The target is a subunit of a fungal DNA-directed RNA polymerase, or possibly one domain of that subunit.

Target sequence: MMIIAIIDIDDISEAKIMPGTGMAMYDISYRAIIWRPFRGEVVDGLVSSVVSNGFFVDVGGLSVFVSKAMIPAELKYTVEGSTPSFTDNIDQTIERSSQVRLRIKGIRGEMGQMYAIGSIREDYLGALMQ

Starting minibinder, 72 residues: SRRTEVVTIKQVVFVPPDDESDEAFIEVPPGKVFRVPKSIAETVAQEFPAGSALEFDFDGGKLVRARAARRQ

Co-folded model of the target and the binder:
Amino acid sequence: MMIIAIIDIDDISEAKIMPGTGMAMYDISYRAIIWRPFRGEVVDGLVSSVVSNGFFVDVGGLSVFVSKAMIPAELKYTVEGSTPSFTDNIDQTIERSSQVRLRIKGIRGEMGQMYAIGSIREDYLGALMQ
Amino acid sequence: SRRTEVVTIKQVVFVPPDDESDEAFIEVPPGKVFRVPKSIAETVAQEFPAGSALEFDFDGGKLVRARAARRQ
């Protein structure tokens, strides 16, 4: 579950000072607009990192990993000037800060962490034209 | 050589099974990832929520240990 916006804050408790730290604790009641990612959903995001087995996309704070198996075969991993990318060396390049459209294939998380696995290996997915 | 880096983790990401890698990734803002042994990644995922400060110990540029940061 991702919080997109806070509509308002309904209540803030009195501070409780944590012994030994000097930090304050508050209990907060609020209303928010949320997003819950679903398997099969198509989303847009910005590439945050490229590695040899795929790339990471930031979608509103959700980390999505697109593995090499989920990248069209014509897009090859290339490093030019220490900048990794997936490119066909013609007109498609996926690198850090590229905008991409992907389908969520799976949701995973442990200990309050949440990430997704995505694919661009379908029609109308991949790098977005600007 | 050995070094220690303090990081605040964002996410532990496991590579899908069809990639035969014995490694996983730990994301650290802003947009940095560490390639780490899967065994360490599993421990971190089980023990530390997002936003945890950890000390990463490297030997020869390879992550060999992750532990809770002790710094105030």

The site spans several strands and their loops. Target V51, F56, F65, Y115 and I117 offer nonpolar surface, while S49, S52, N53, S63, S67 and Q113 offer hydrogen bonds. At the start, binder V13, F25 and V33 gather around target F56, and the backbone of binder F14 bonds to target Y115. All structures and effects on binding described here are computed, and none is measured. Each design mutates the best one so far, called the incumbent.

## Design 1

T4S, V15P and P30G together strengthen the modelled interaction and are carried forward. Binder P15 brushes target N53 and F65, where valine made no lasting contact. Position 4 stays out of the interface, G30 gives up a faint contact with target R96, and the backbone bond from binder G31 to target S49 disappears. Proline may steady its loop, but the contacts hardly explain the gain.

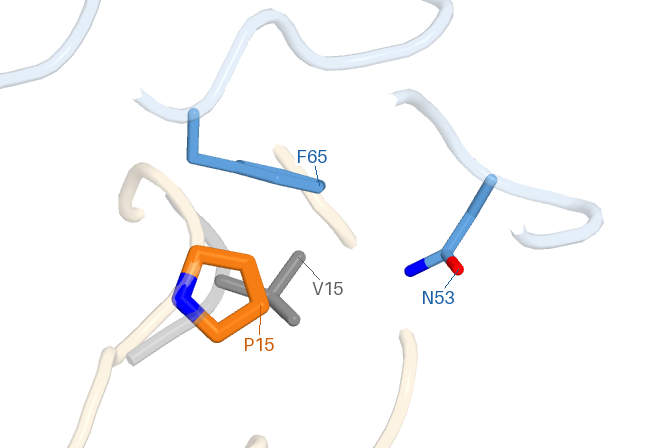
V15P is shown with the old side chain in gray, the new in orange, and target N53 and F65 in blue. Here and below, any dashes link polar atoms that lie close in one sampled model; the text counts only contacts that most of the models share.

## Design 2

With V12I, G30P and R35P, the design ranks far worse and has no reliable binding geometry. In the incumbent, V12 bonds through its backbone to target Q113, and R35 bonds to target S52 and N53. G30P merely restores the starting residue, so suspicion falls more on P35, which lacks the backbone NH used in strand pairing.

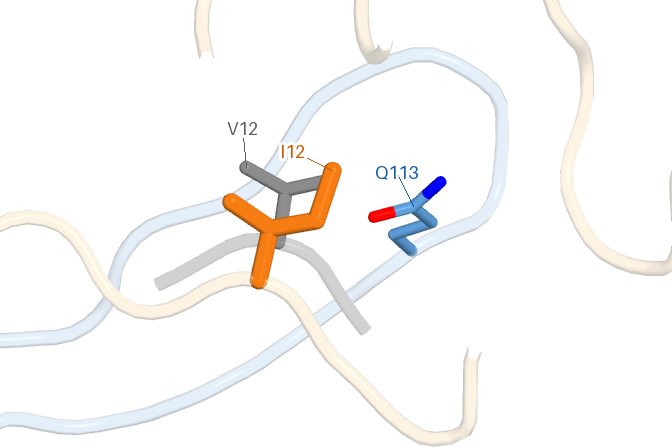
V12I is overlaid on the earlier pose beside target Q113.

## Design 3

E27D and A45Y are expected to reduce affinity sharply. Binder E27 had rested against target F56 and bonded to S63, while A45, in the helix, grazed target M111. The mutant cannot be placed with confidence; aspartate may be too short, or tyrosine too bulky.

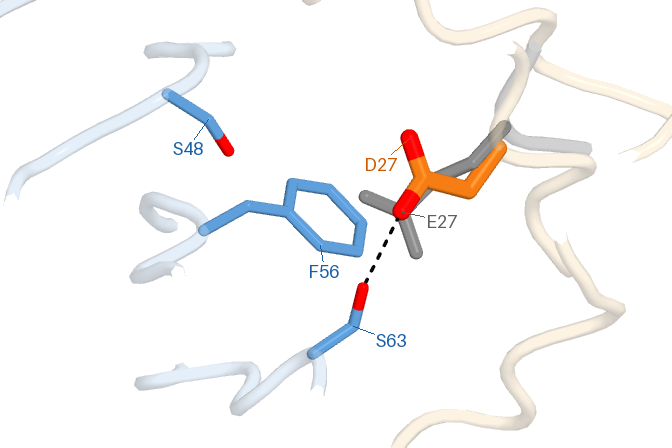
E27D appears with target S48, F56 and S63.

## Design 4

K10T with A50L makes the modelled interaction much weaker, leaving the binder's position uncertain. K10 had only skimmed target D58, G61 and S63, whereas A50, in a loop, sat against target Q113. Leucine may crowd that contact, although its effect cannot be separated from the loss of lysine.

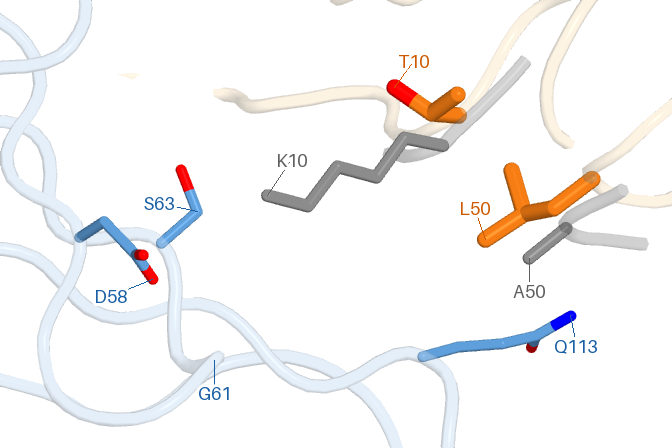
A50L and K10T appear with target D58, G61, S63 and Q113.

## Design 5

The combination G30Y, G31T and V33R ranks far worse, with no dependable complex. In the binder's third strand, G31 lay lightly against target S48 and S49, and V33 covered target F56. Arginine plausibly brings charge to a nonpolar contact, and replacing both glycines may strain the backbone.

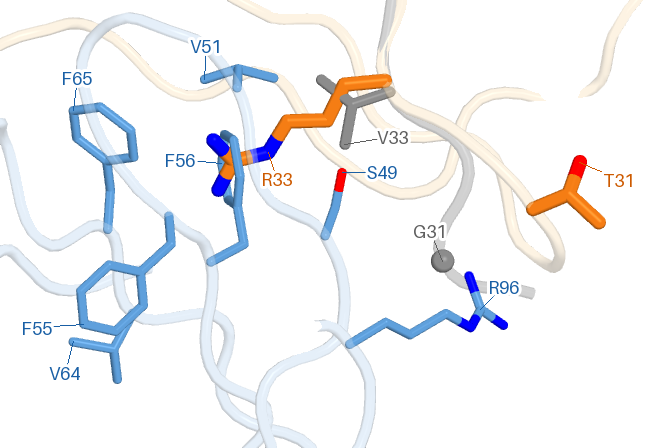
V33R and G31T are overlaid on the earlier pose near target S49, V51, F56 and F65.

## Design 6

V33M, A45T and Q46E greatly lower predicted affinity, and no clear binding mode emerges. Binder A45 and Q46 had only marginal contact with target M111. The likelier cause is the exchange of compact valine for long, flexible methionine against target F56.

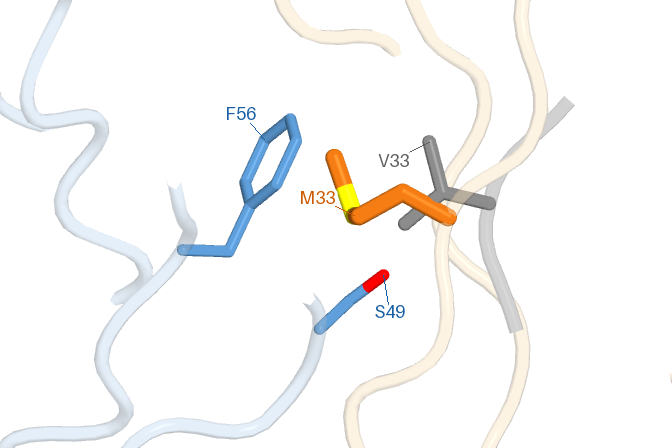
V33M is overlaid on the earlier pose with target S49 and F56.

## Design 7

After Q11L, E27F and E47M, the modelled interaction is far weaker and its geometry unresolved. Binder Q11 had bonded to target Q113 and the M114 backbone while leaning on Y115, and binder E27 had bonded to target S63. Neither new side chain can make those bonds, which may explain the loss. Binder E47 had no persistent contact.

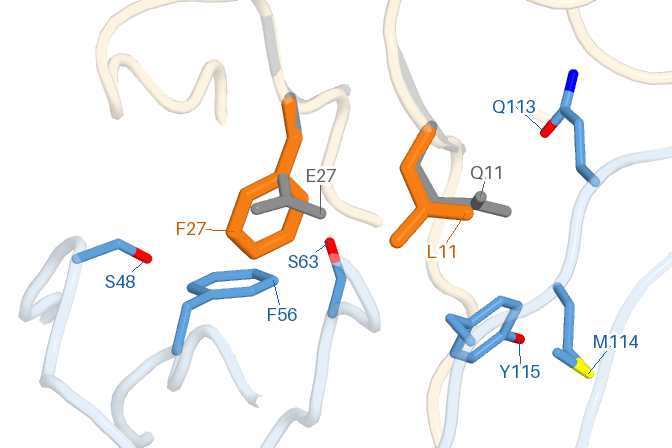
Q11L and E27F are overlaid on the earlier pose near target F56, S63, Q113, M114 and Y115.

## Design 8

Q11H, P16Y, V33W and A45I rank far below the incumbent and yield no trustworthy pose. Binder P16 had nestled against target F65, S67 and I117, and binder V33 against target F56. Large rings may not fit there, though histidine could also disturb the bonds of Q11, and isoleucine adds bulk near target M111.

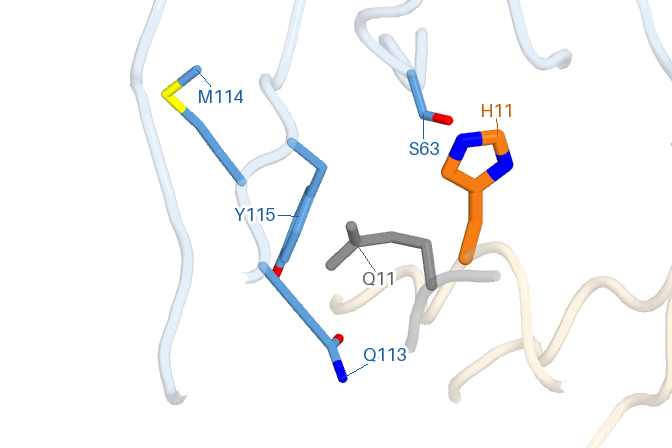
Q11H is overlaid on the earlier pose with target S63, Q113, M114 and Y115.

## Design 9

R35E and A45R are expected to enhance affinity, and both pass into the incumbent. Binder E35 lies against target V51 in place of arginine's bonds to S52 and N53, while R45 loses alanine's slight contact with target M111. Binder K10 gains a bond to target S63, and binder V33 meets target S49. However, binder Q11 and V12 lose their bonds to target Q113, and binder V13 leaves target F65. This mixed exchange gives no single reason for the gain.

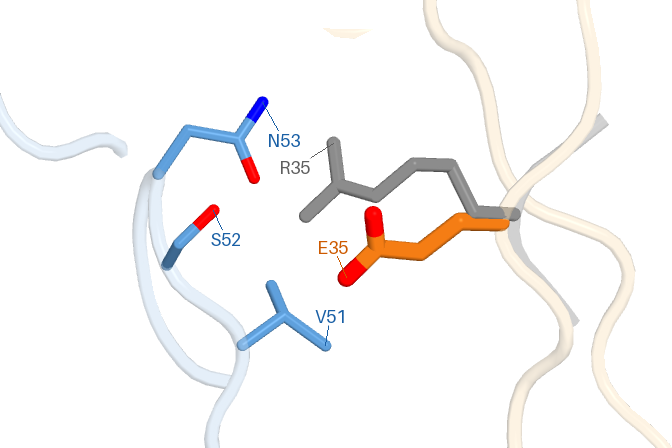
R35E appears with target V51, S52 and N53.

## Design 10

F14M and F25Q weaken the modelled interaction severely, leaving no credible placement. From the second strand, binder F25 had spanned target V51, F56 and F65, a hydrophobic patch that a polar amide probably covers poorly. Binder F14 had bonded to target Y115 through its backbone, which methionine could in principle still do.

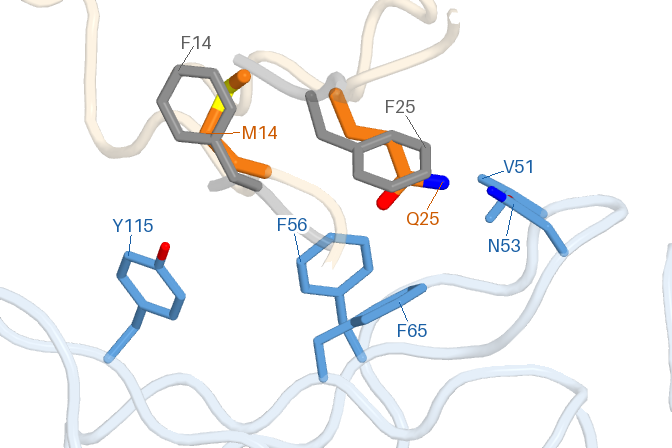
F25Q and F14M are overlaid on the earlier pose near target V51, F56, F65 and Y115.

## Design 11

The pair F14K and F25Y ranks worse. Binder K14 keeps the backbone bond to target Y115, and Y25 still covers target V51, F56 and F65. Binder S21 replaces D19 in bonding to target N53, while binder Q11 and V13 gain packing. Retaining a ring may preserve the pose, but these contacts do not explain the decline.

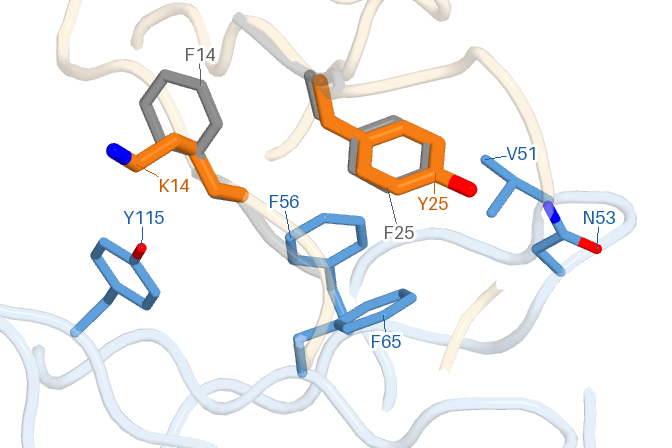
F25Y and F14K appear with target V51, N53, F56, F65 and Y115.

## Design 12

A large drop in predicted affinity follows V33A and E35V, and the complex becomes ill defined. Binder V33 had touched target S49 and F56, and binder E35 target V51. Alanine may leave the target's ring partly uncovered, although losing the glutamate could also matter.

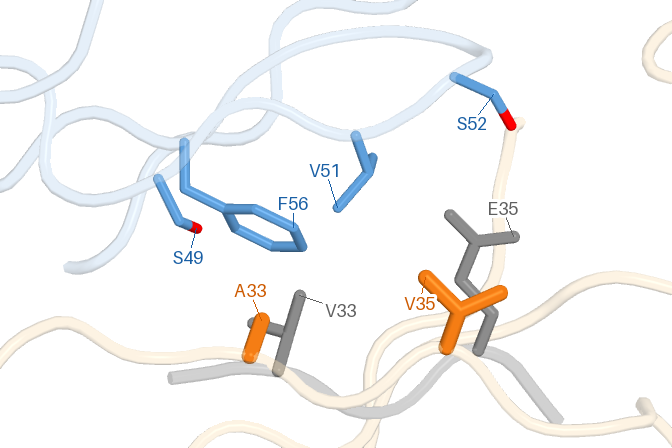
V33A and E35V appear with target S49, V51, S52 and F56.

## Design 13

F14R with F25L ranks far worse and gives no reliable pose. Leucine is hydrophobic but lacks the flat face that F25 presented to target V51, F56 and F65, so shape may count. Arginine might also unsettle the binder loop that bonds to target Y115.

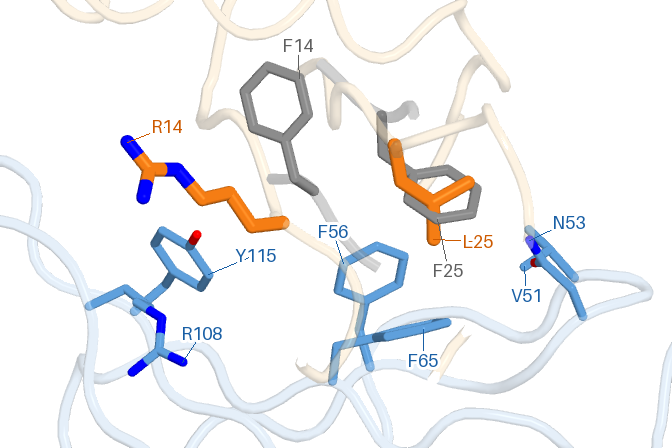
F25L and F14R appear with target V51, F56, F65, R108 and Y115.

## Design 14

With D19E and E23Y the modelled interaction gets stronger, giving a new incumbent. The longer E19 bonds to target S67 instead of N53, and Y23 settles against target N53 and F65, where glutamate had no stable contact. Binder E35 gains a bond to target N53, while binder P16, E27 and V33 lose packing against target S67, F56 and S49, respectively. Wider aromatic coverage and the redirected bond may both contribute.

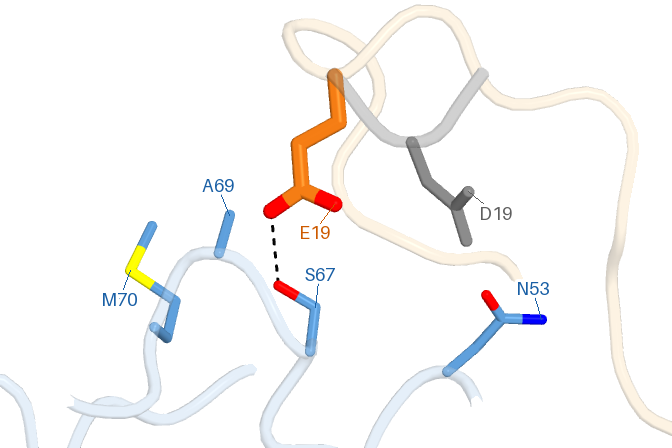
D19E appears with target N53, S67, A69 and M70.

## Design 15

The binder mutations I9L, E27Q, F48Y and F56L rank better, and all are retained. Only Q27 steadily contacts the target, keeping glutamate's bond to S63 without the charge. Binder F25 gains packing against target N53 as binder E35 loses its bond there. A neutral amide may be easier to bury, or the other mutations may adjust the binder's fold.

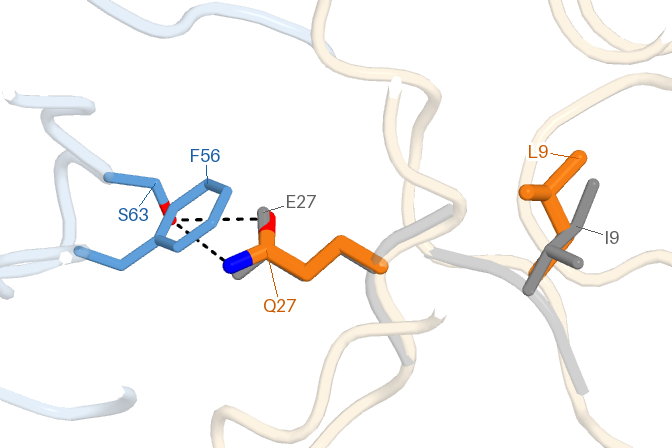
E27Q and I9L appear with target F56 and S63.

## Design 16

P15K, F25V and A50S are expected to reduce affinity greatly, and no convincing arrangement remains. Valine is probably too small to replace F25 across target V51, N53, F56 and F65. The other mutations may add to the loss, since P15 had grazed target F65 and I117, and A50 had rested on target Q113.

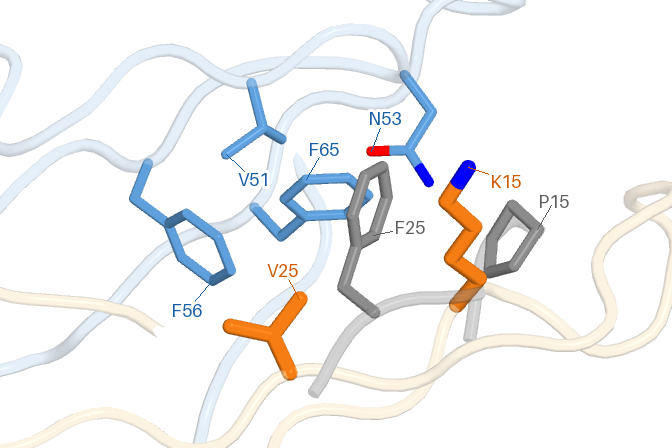
F25V and P15K appear with target V51, N53, F56 and F65.

## Design 17

V13P and A50I leave the modelled interaction much weaker. Binder position 13 loses target F56 and Y115, and position 50 loses target Q113. Binder Y23 also parts from target F65, although binder V33 regains target S49. Proline may distort the first strand, and isoleucine may not fit where alanine did.

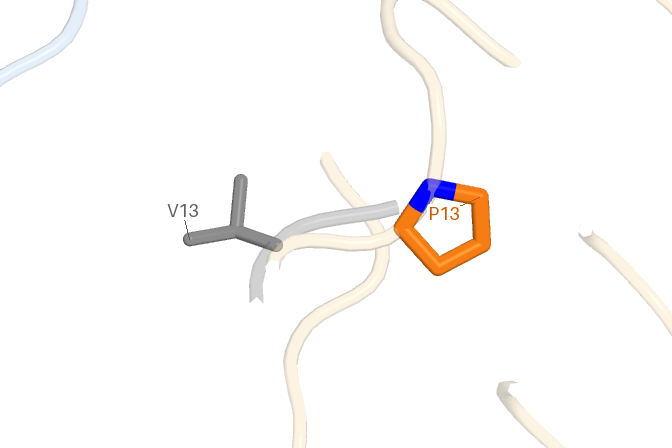
V13P is shown with the old binder overlaid on the new pose and no target residue near enough to draw.

## What the target favors

Design 15 is the best overall and ranks far better than the start. It carries T4S, I9L, V15P, D19E, E23Y, E27Q, P30G, R35E, A45R, F48Y and F56L.

Final sequence: SRRSEVVTLKQVVFPPPDEESDYAFIQVPGGKVFEVPKSIAETVRQEYPAGSALELDFDGGKLVRARAARRQ

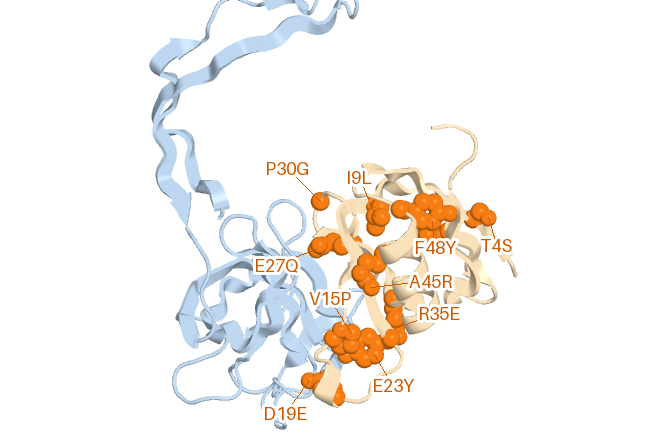
The final complex shows the target in pale blue, the binder in pale orange, and side chains that differ from the start as orange spheres.

The predictions favor a closely fitted nonpolar center. Binder F25 spreads an aromatic ring over target V51, N53, F56 and F65, and binder Y23 adds another against N53 and F65. Compact valines at binder positions 13 and 33 meet target F56. Small residues suit the rim, with binder P16 against target I117 and binder A50 against target Q113.

Around this center, the favored polar side chains are fairly long: binder E19 bonds to target S67, binder Q27 bonds to target S63, and binder Q11 rests on target Y115. The backbones of binder F14 and G31 add bonds to target Y115 and S49.

Because every mutation comes with others, preferences at single positions remain inferences. With that limit, the predictions argue against removing the ring at binder position 25, replacing valine at 33, enlarging alanine at 50, making residue 27 shorter or nonpolar, and putting proline into the strands that meet the target.